# Binding an arginine-rich, aromatic surface on a MerR-type protein

This site mixes charged side chains, mostly arginines and glutamates, with exposed aromatic rings. A binder has to cover the rings without cutting the charges off from water or a polar partner. The target is an HTH merR-type domain-containing protein from Bacillales, and the binder is a 94-residue minibinder.

Target sequence: MESKVMSIGVVCELTGLTERQIRYYEERKLIFPERTKGGNRRYSFEDVKIIQEIHQKMQEGFNTFELKELNKTKKQRCTPIFR

Starting binder: SDKENTTYRSFNYKIDDKSTAFIDFALDKNGEILQMRVNVDGGFDKMIEIVRDELIKKGYKPKLDVEEDKYEKKAVFNFKGGVVTILYYYPEND

Structure prediction before any mutation:
């Protein structure tokens, strides 16, 4: 598992998303950043890939409730959705 | 999916000249609110009033609970069969 070192500002630049969008994904339990001693969020490259996947799905018409339901069905997570 | 499946909807809502909400719904087969998440960039108190008034207008009996910490404000309306949550994120500094 990669170290979580990127700030939310760097993630915004890499993904093109707003801080608001990324924090909403966290609130919805779709991503799990770490916190610094000062309380600032830190992300890995794996987190960036997950954020990009969430955004892609939402552009396809899913909402966060649908994405949470897909995560609950672990057998269906092995089915290629992105093909 | 079956006819009993949840319906999912999202949209943006303009609270006032400077504030918007992003809204996610999970609705039952009859269009009743199961869960609703409202993420605001301002106008938190005004959004509480708007949501409360709309819930009452639609016949719900919501019970409001408001929480705050250093990262966010959260208002939760609980009612029979459903919940609405309004979220405001304090900006991470600079």
């Amino acid at each position: 598992m990669e170290s979580k070192v990127m700030s939310i500002g760097v993630v915004c630049e890499l993904t093109g998303l707003t801080e608001r969008q990324i924090r909403y994904y966290e609130e919805r339990k779709l991503i799990f950043p770490e916190r610094t001693k000062g309380g600032n969020r830190r992300y890995s490259f794996e987190d960036v890939k997950i954020i990009q996947e969430i955004h892609q799905k939402m552009q396809e018409g899913f909402n966060t409730f649908e994405l949470k339901e897909l995560n609950k069905t672990k057998k269906q997570r092995c089915t290629p959705i992105f093909r | 999916s079956d006819k009993e499946n949840t319906t999912y909807r999202s949209f943006n809502y303009k609270i006032d000249d400077k504030s918007t909400a992003f809204i996610d719904f999970a609705l039952d087969k009859n269009g009743e609110i199961l869960q609703m998440r409202v993420n605001v960039d301002g106008g938190f108190d005004k959004m509480i009033e708007i949501v409360r008034d709309e819930l009452i207008k639609k016949g719900y009996k919501p019970k409001l609970d408001v929480e705050e910490d250093k990262y966010e404000k959260k208002a939760v309306f609980n009612f029979k069969g459903g919940v609405v949550t309004i979220l405001y994120y304090y900006p991470e500094n600079d």

All structures and binding changes here are computed rather than measured. Each design is made from, and compared with, the best so far, called the incumbent.

## 1. Y89N

For this binder, Y89N is predicted to hinder binding severely. Binder Y89, on strand 6, lies against target R23 and Y24. With asparagine, no reliable complex emerges, probably because a short amide cannot cover the same surface.

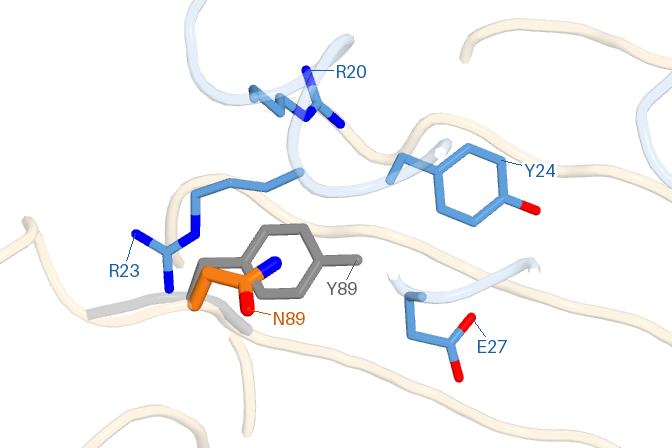
Y89N laid onto the incumbent's pose, with the old side chain gray, the new one orange, and target R20, R23, Y24 and E27 blue. Dashes in these pictures mark polar contacts in a single prediction; only those that persist from model to model count as bonds in the text.

## 2. F22I

The F22I variant seems, in the model, to bind far less strongly than the incumbent. From strand 2, binder F22 touches target Y24 and M58. Isoleucine is also hydrophobic, yet the binder's placement becomes uncertain, suggesting that the ring's reach or flatness matters.

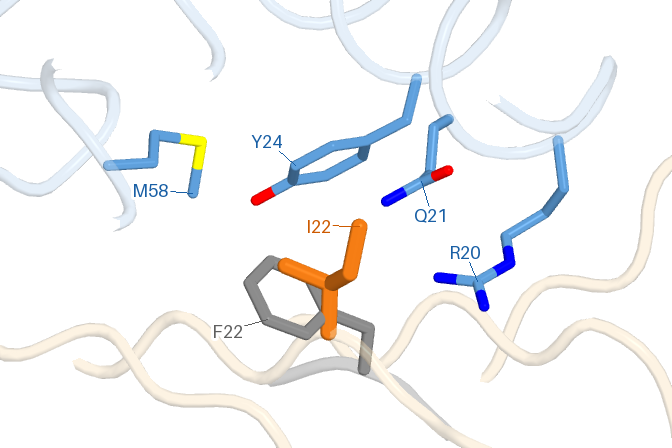
F22I beside target R20, Q21, Y24 and M58.

## 3. R37K

Next is R37K, whose predicted binding is much weaker than the incumbent's. Binder R37, on strand 3, forms a salt bridge with target E27 and rests against Y24, F65 and the similarly charged R28. Lysine keeps the charge but yields no dependable pose, so arginine's broad, flat end may serve as a packing surface.

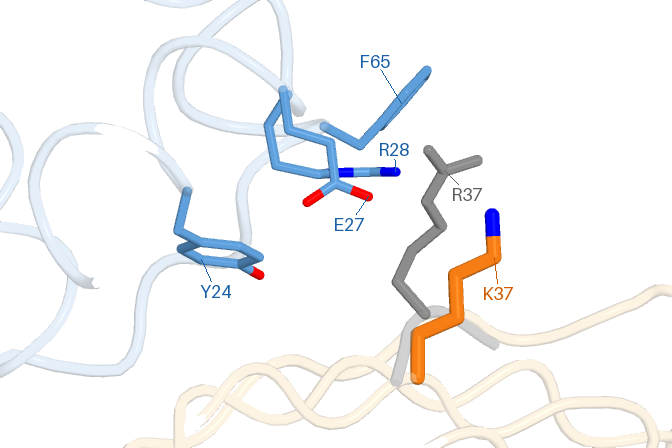
R37K among target Y24, E27, R28 and F65.

## 4. D24L

D24L is expected to hinder binding greatly. The binder's aspartate, on strand 2, hydrogen-bonds to target Y24 and T64 while touching N63 and F65. A leucine side chain cannot make those bonds, which plausibly explains why no convincing interface forms.

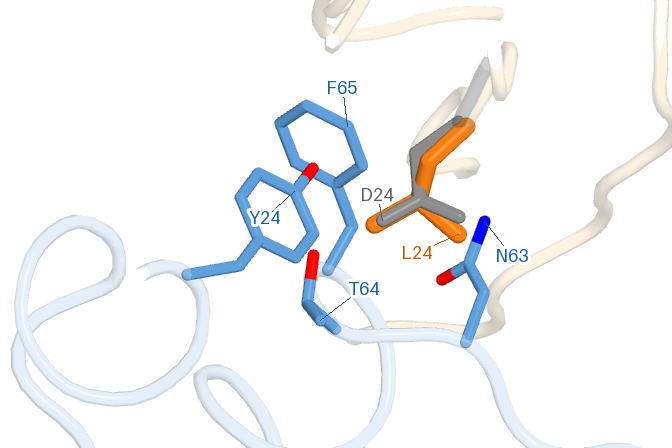
D24L overlaid on the incumbent's pose, with target Y24, N63, T64 and F65.

## 5. G31N

The G31N variant appears to match the incumbent in predicted strength. Neither residue at this loop position touches the target consistently. Binder D94 picks up a contact with target N40, to no evident benefit, and glycine stays.

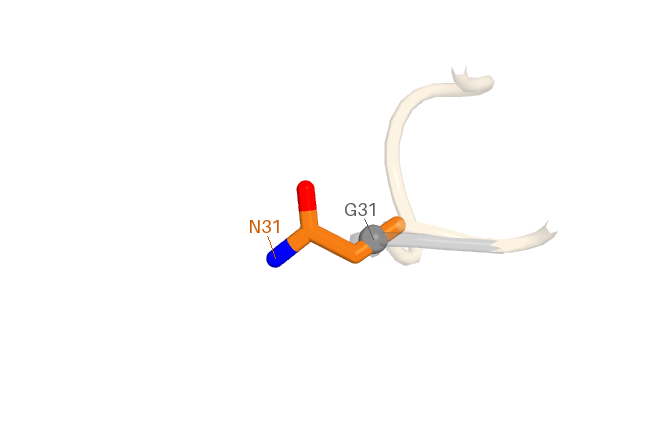
G31N, with no target residue near enough to draw.

## 6. N39L

For N39L, computed binding is on par with the incumbent's. On strand 3, leucine keeps the contact with target Y24 but gives up those with R20, including a backbone hydrogen bond. Binder Y88 and Y89 bond to that arginine instead, perhaps compensating, while binder L87 and E92 lose some contacts. The replacement is not kept.

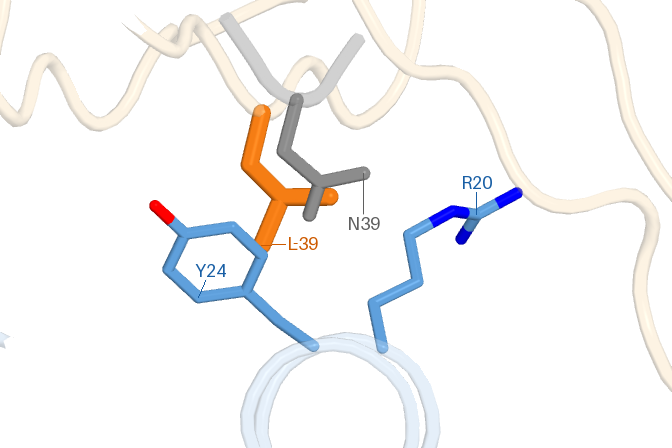
N39L next to target R20 and Y24.

## 7. F25M

For this binder, F25M is predicted to help binding, and it carries forward. Both residues hydrogen-bond to target N63 through the backbone of strand 2, so local contacts do not explain the gain. Elsewhere, binder Y71 now meets target G39 and binder E92 meets target I8, possibly reflecting a small shift in seating.

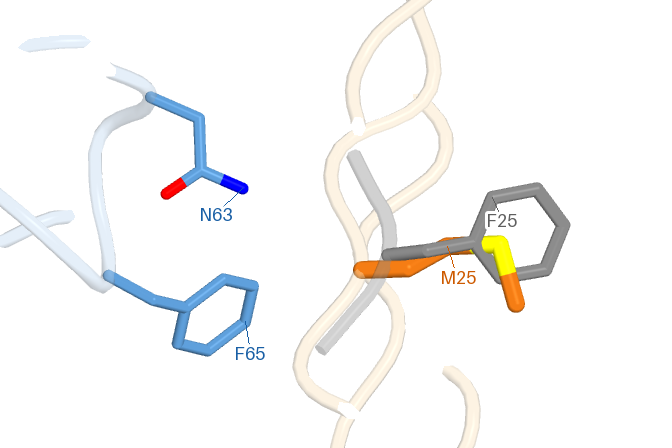
F25M near target N63 and F65.

## 8. E92F

It seems from the prediction that E92F binds far less strongly than the incumbent. Binder E92, in a loop, touches target I8 and N40 and engages R41 through a salt bridge and a bond to its backbone. Phenylalanine leaves the complex ill-defined. Losing those polar links probably outweighs any relief from the like charge of nearby target E19.

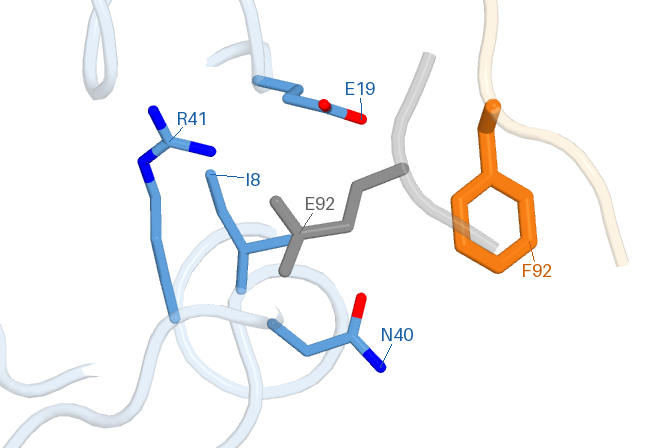
E92F laid onto the incumbent's pose, with target I8, E19, N40 and R41.

## 9. S10P and Y71E

Here S10P comes with Y71E, and modelled binding is stronger than the incumbent's. Both sit in loops. Serine only grazes target N63, whereas proline nestles against M58, F62 and N63. Glutamate keeps the backbone bond to target R23 and trades tyrosine's contact with G39 for salt bridges to R35 and R41. Either could account for the gain, and both carry forward.

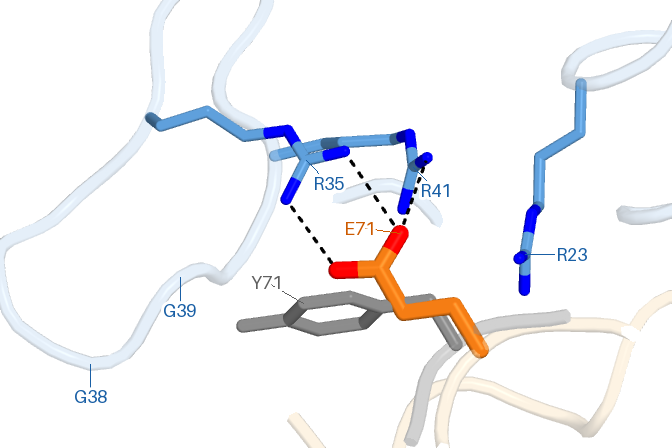
Y71E with target R23, R35, G38, G39 and R41.

## 10. V40D

V40D is computed to hinder binding badly. Binder V40 hardly reaches target R20, so direct contacts do not explain why the variant lacks a trustworthy pose. Aspartate is a poor strand former and may unsettle strand 3.

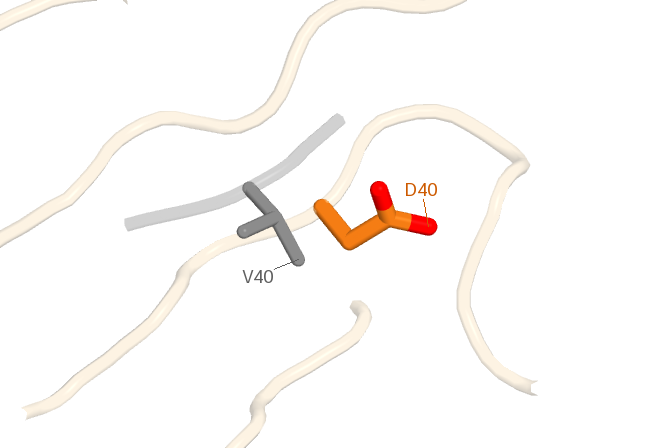
V40D, with no target residue within drawing range.

## 11. A26K

The A26K variant seems about as strong as the incumbent in the model. Alanine and lysine both touch target F65 from strand 2. There is apparently room for a longer chain but no reward for it, and alanine stays.

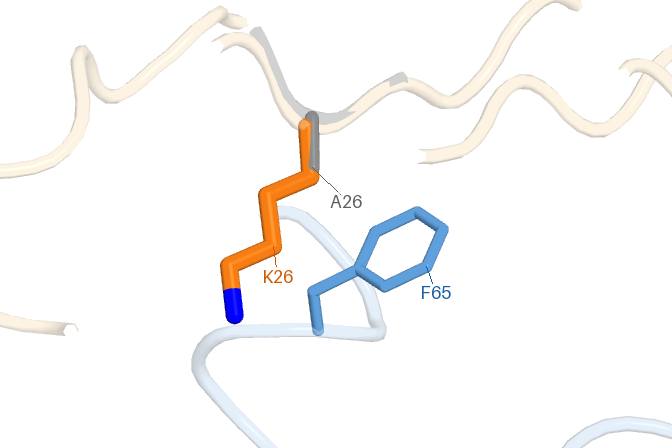
A26K beside target F65.

## 12. N39T and E71N

With N39T and E71N together, predicted binding falls far below the incumbent's. Binder N39 bonds to the backbone of target R20, and binder E71 pairs with target R35 and R41. The variant has no reliable placement. Lost charge pairing is a plausible cause, but threonine may also contribute.

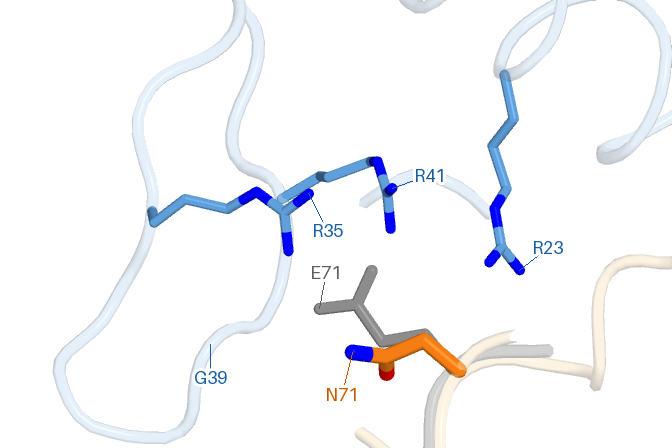
E71N with target R23, R35, G39 and R41.

## 13. Q35F and V40W

For this binder, Q35F with V40W is expected to hinder binding severely. On strand 3, binder Q35 leans on target F65, while V40 sits at the interface's fringe. No credible complex is obtained. The bulky rings might crowd the interface or disturb the fold, and their effects cannot be separated.

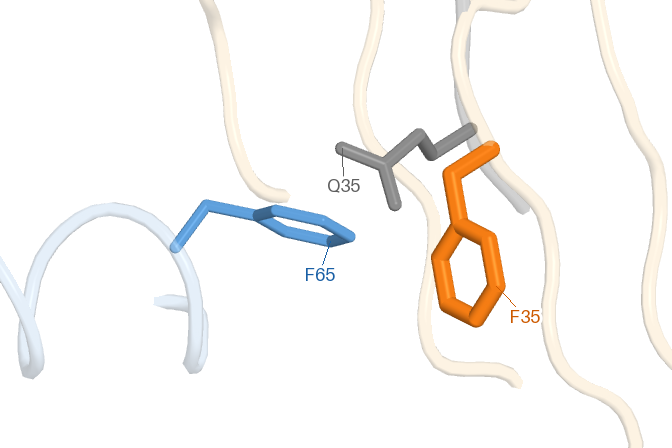
Q35F overlaid on the incumbent's pose beside target F65.

## 14. Q35G and Y89D

The variant with Q35G and Y89D appears far weaker than the incumbent in the computation, and its pose is uncertain. Glycine removes the side chain touching target F65, and aspartate removes the ring lying against target R20, R23 and Y24. This echoes Y89N, although glycine could also loosen strand 3.

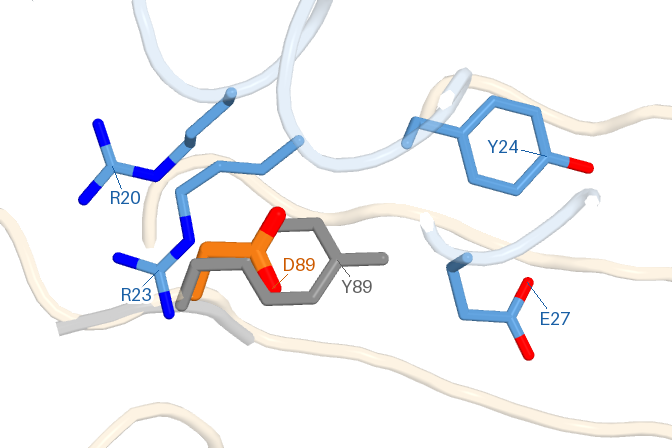
Y89D laid onto the incumbent's pose, with target R20, R23, Y24 and E27.

## 15. T7S and Q35M

For T7S plus Q35M, expected binding is level with the incumbent's. Binder T7, in a loop, hydrogen-bonds to target E66, which serine only brushes. Methionine preserves glutamine's contact with target F65. The effects may be small or may cancel, and neither replacement is kept.

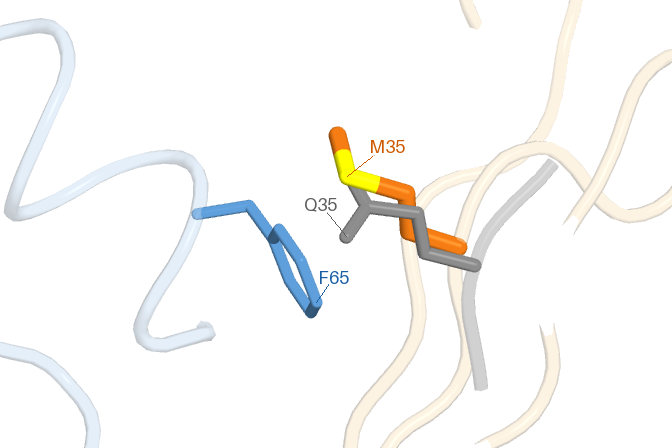
Q35M next to target F65.

## 16. R37Y

R37Y is predicted to help binding greatly, and this design becomes the incumbent. Tyrosine retains the contacts with target Y24, R28 and F65 without putting a positive charge beside R28. Arginine's salt bridge to target E27 goes, but binder K74 takes it over, although binder E72 now also lies near that glutamate. Taken with R37K, this suggests that the position favors a broad, flat group and needs no charge.

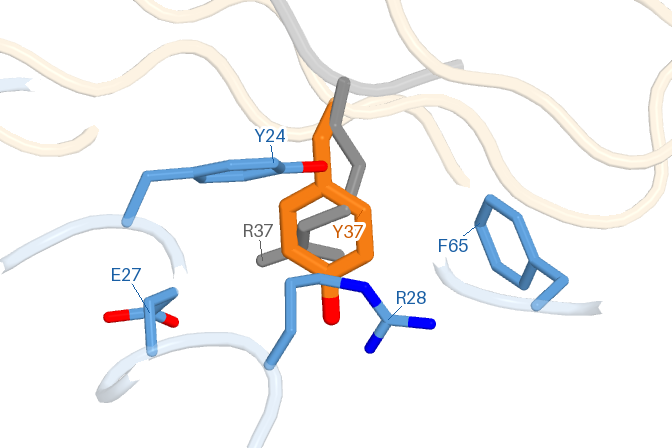
R37Y among target Y24, E27, R28 and F65.

## 17. P10N and V40D

The variant with P10N and V40D seems, as modelled, to bind less strongly than the incumbent. Asparagine bonds to the backbone of target F62 but loses proline's packing against M58 and F62. Binder D40 scarcely meets target R20. Since V40D alone is harmful in design 10, the decline cannot be pinned on P10N. The pose survives this time, perhaps supported by binder Y37.

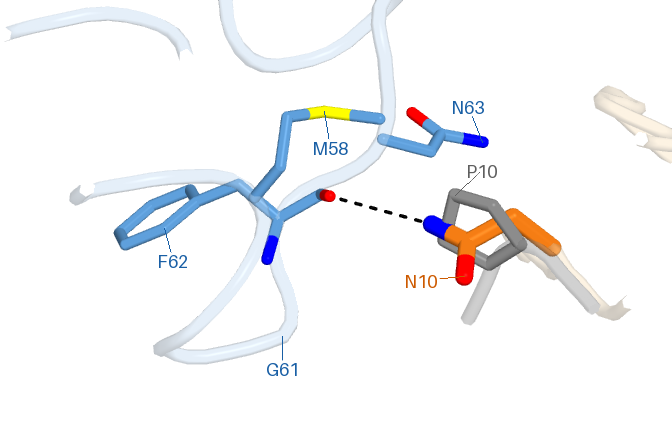
P10N with target M58, G61, F62 and N63.

## 18. Y37Q

For Y37Q, predicted binding is weaker than the incumbent's. Glutamine still touches target Y24 and R28 but no longer F65, and binder L87 loses contact with target Y24. As both residues are neutral, tyrosine's advantage over glutamine probably lies in the surface its ring covers.

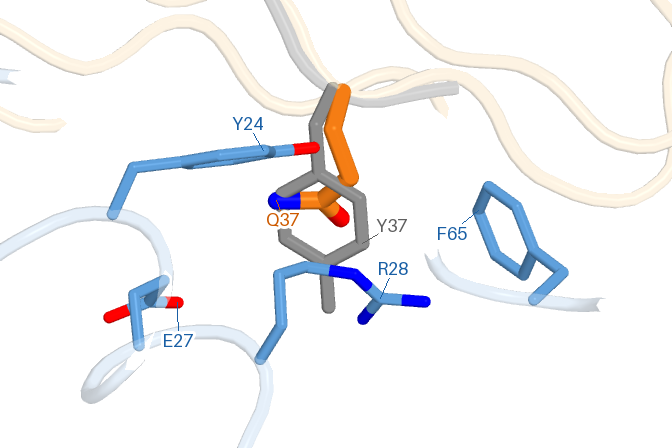
Y37Q among target Y24, E27, R28 and F65.

## The best design and what this target wants

Design 16 ranks highest. It carries S10P, F25M, R37Y and Y71E, and is predicted to bind far more strongly than the start.

Final binder: SDKENTTYRPFNYKIDDKSTAFIDMALDKNGEILQMYVNVDGGFDKMIEIVRDELIKKGYKPKLDVEEDKEEKKAVFNFKGGVVTILYYYPEND

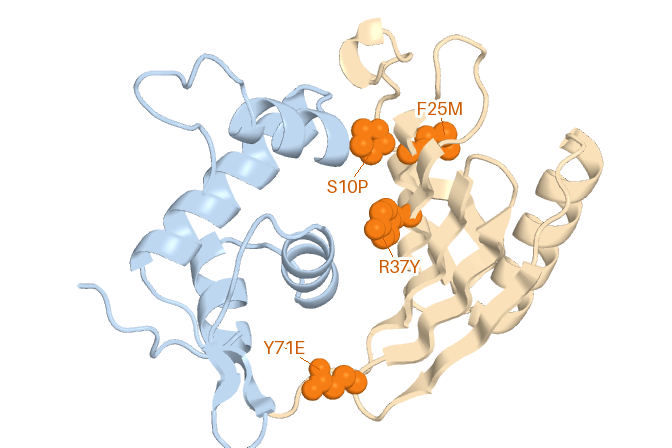
The final complex, with the target pale blue, the binder pale orange, and side chains that differ from the start as orange spheres.

The predictions favor aromatic rings at binder positions 22, 37 and 89, gathered around target Y24, with binder D24 supplying hydrogen bonds to target Y24 and T64. They also favor loop glutamates, binder E71 and E92, facing the target's basic R35 and R41 patch, and binder P10 against target M58 and F62, although P10 and E71 share their credit. Methionine is preferred to phenylalanine at binder position 25, for unclear reasons.

Binder positions 26, 31 and 39 each tolerate the single replacement tried. The predictions argue against shrinking the central rings, placing a positive charge at binder position 37, making binder D24 or E92 hydrophobic, or putting aspartate at binder position 40, even though that position hardly touches the target.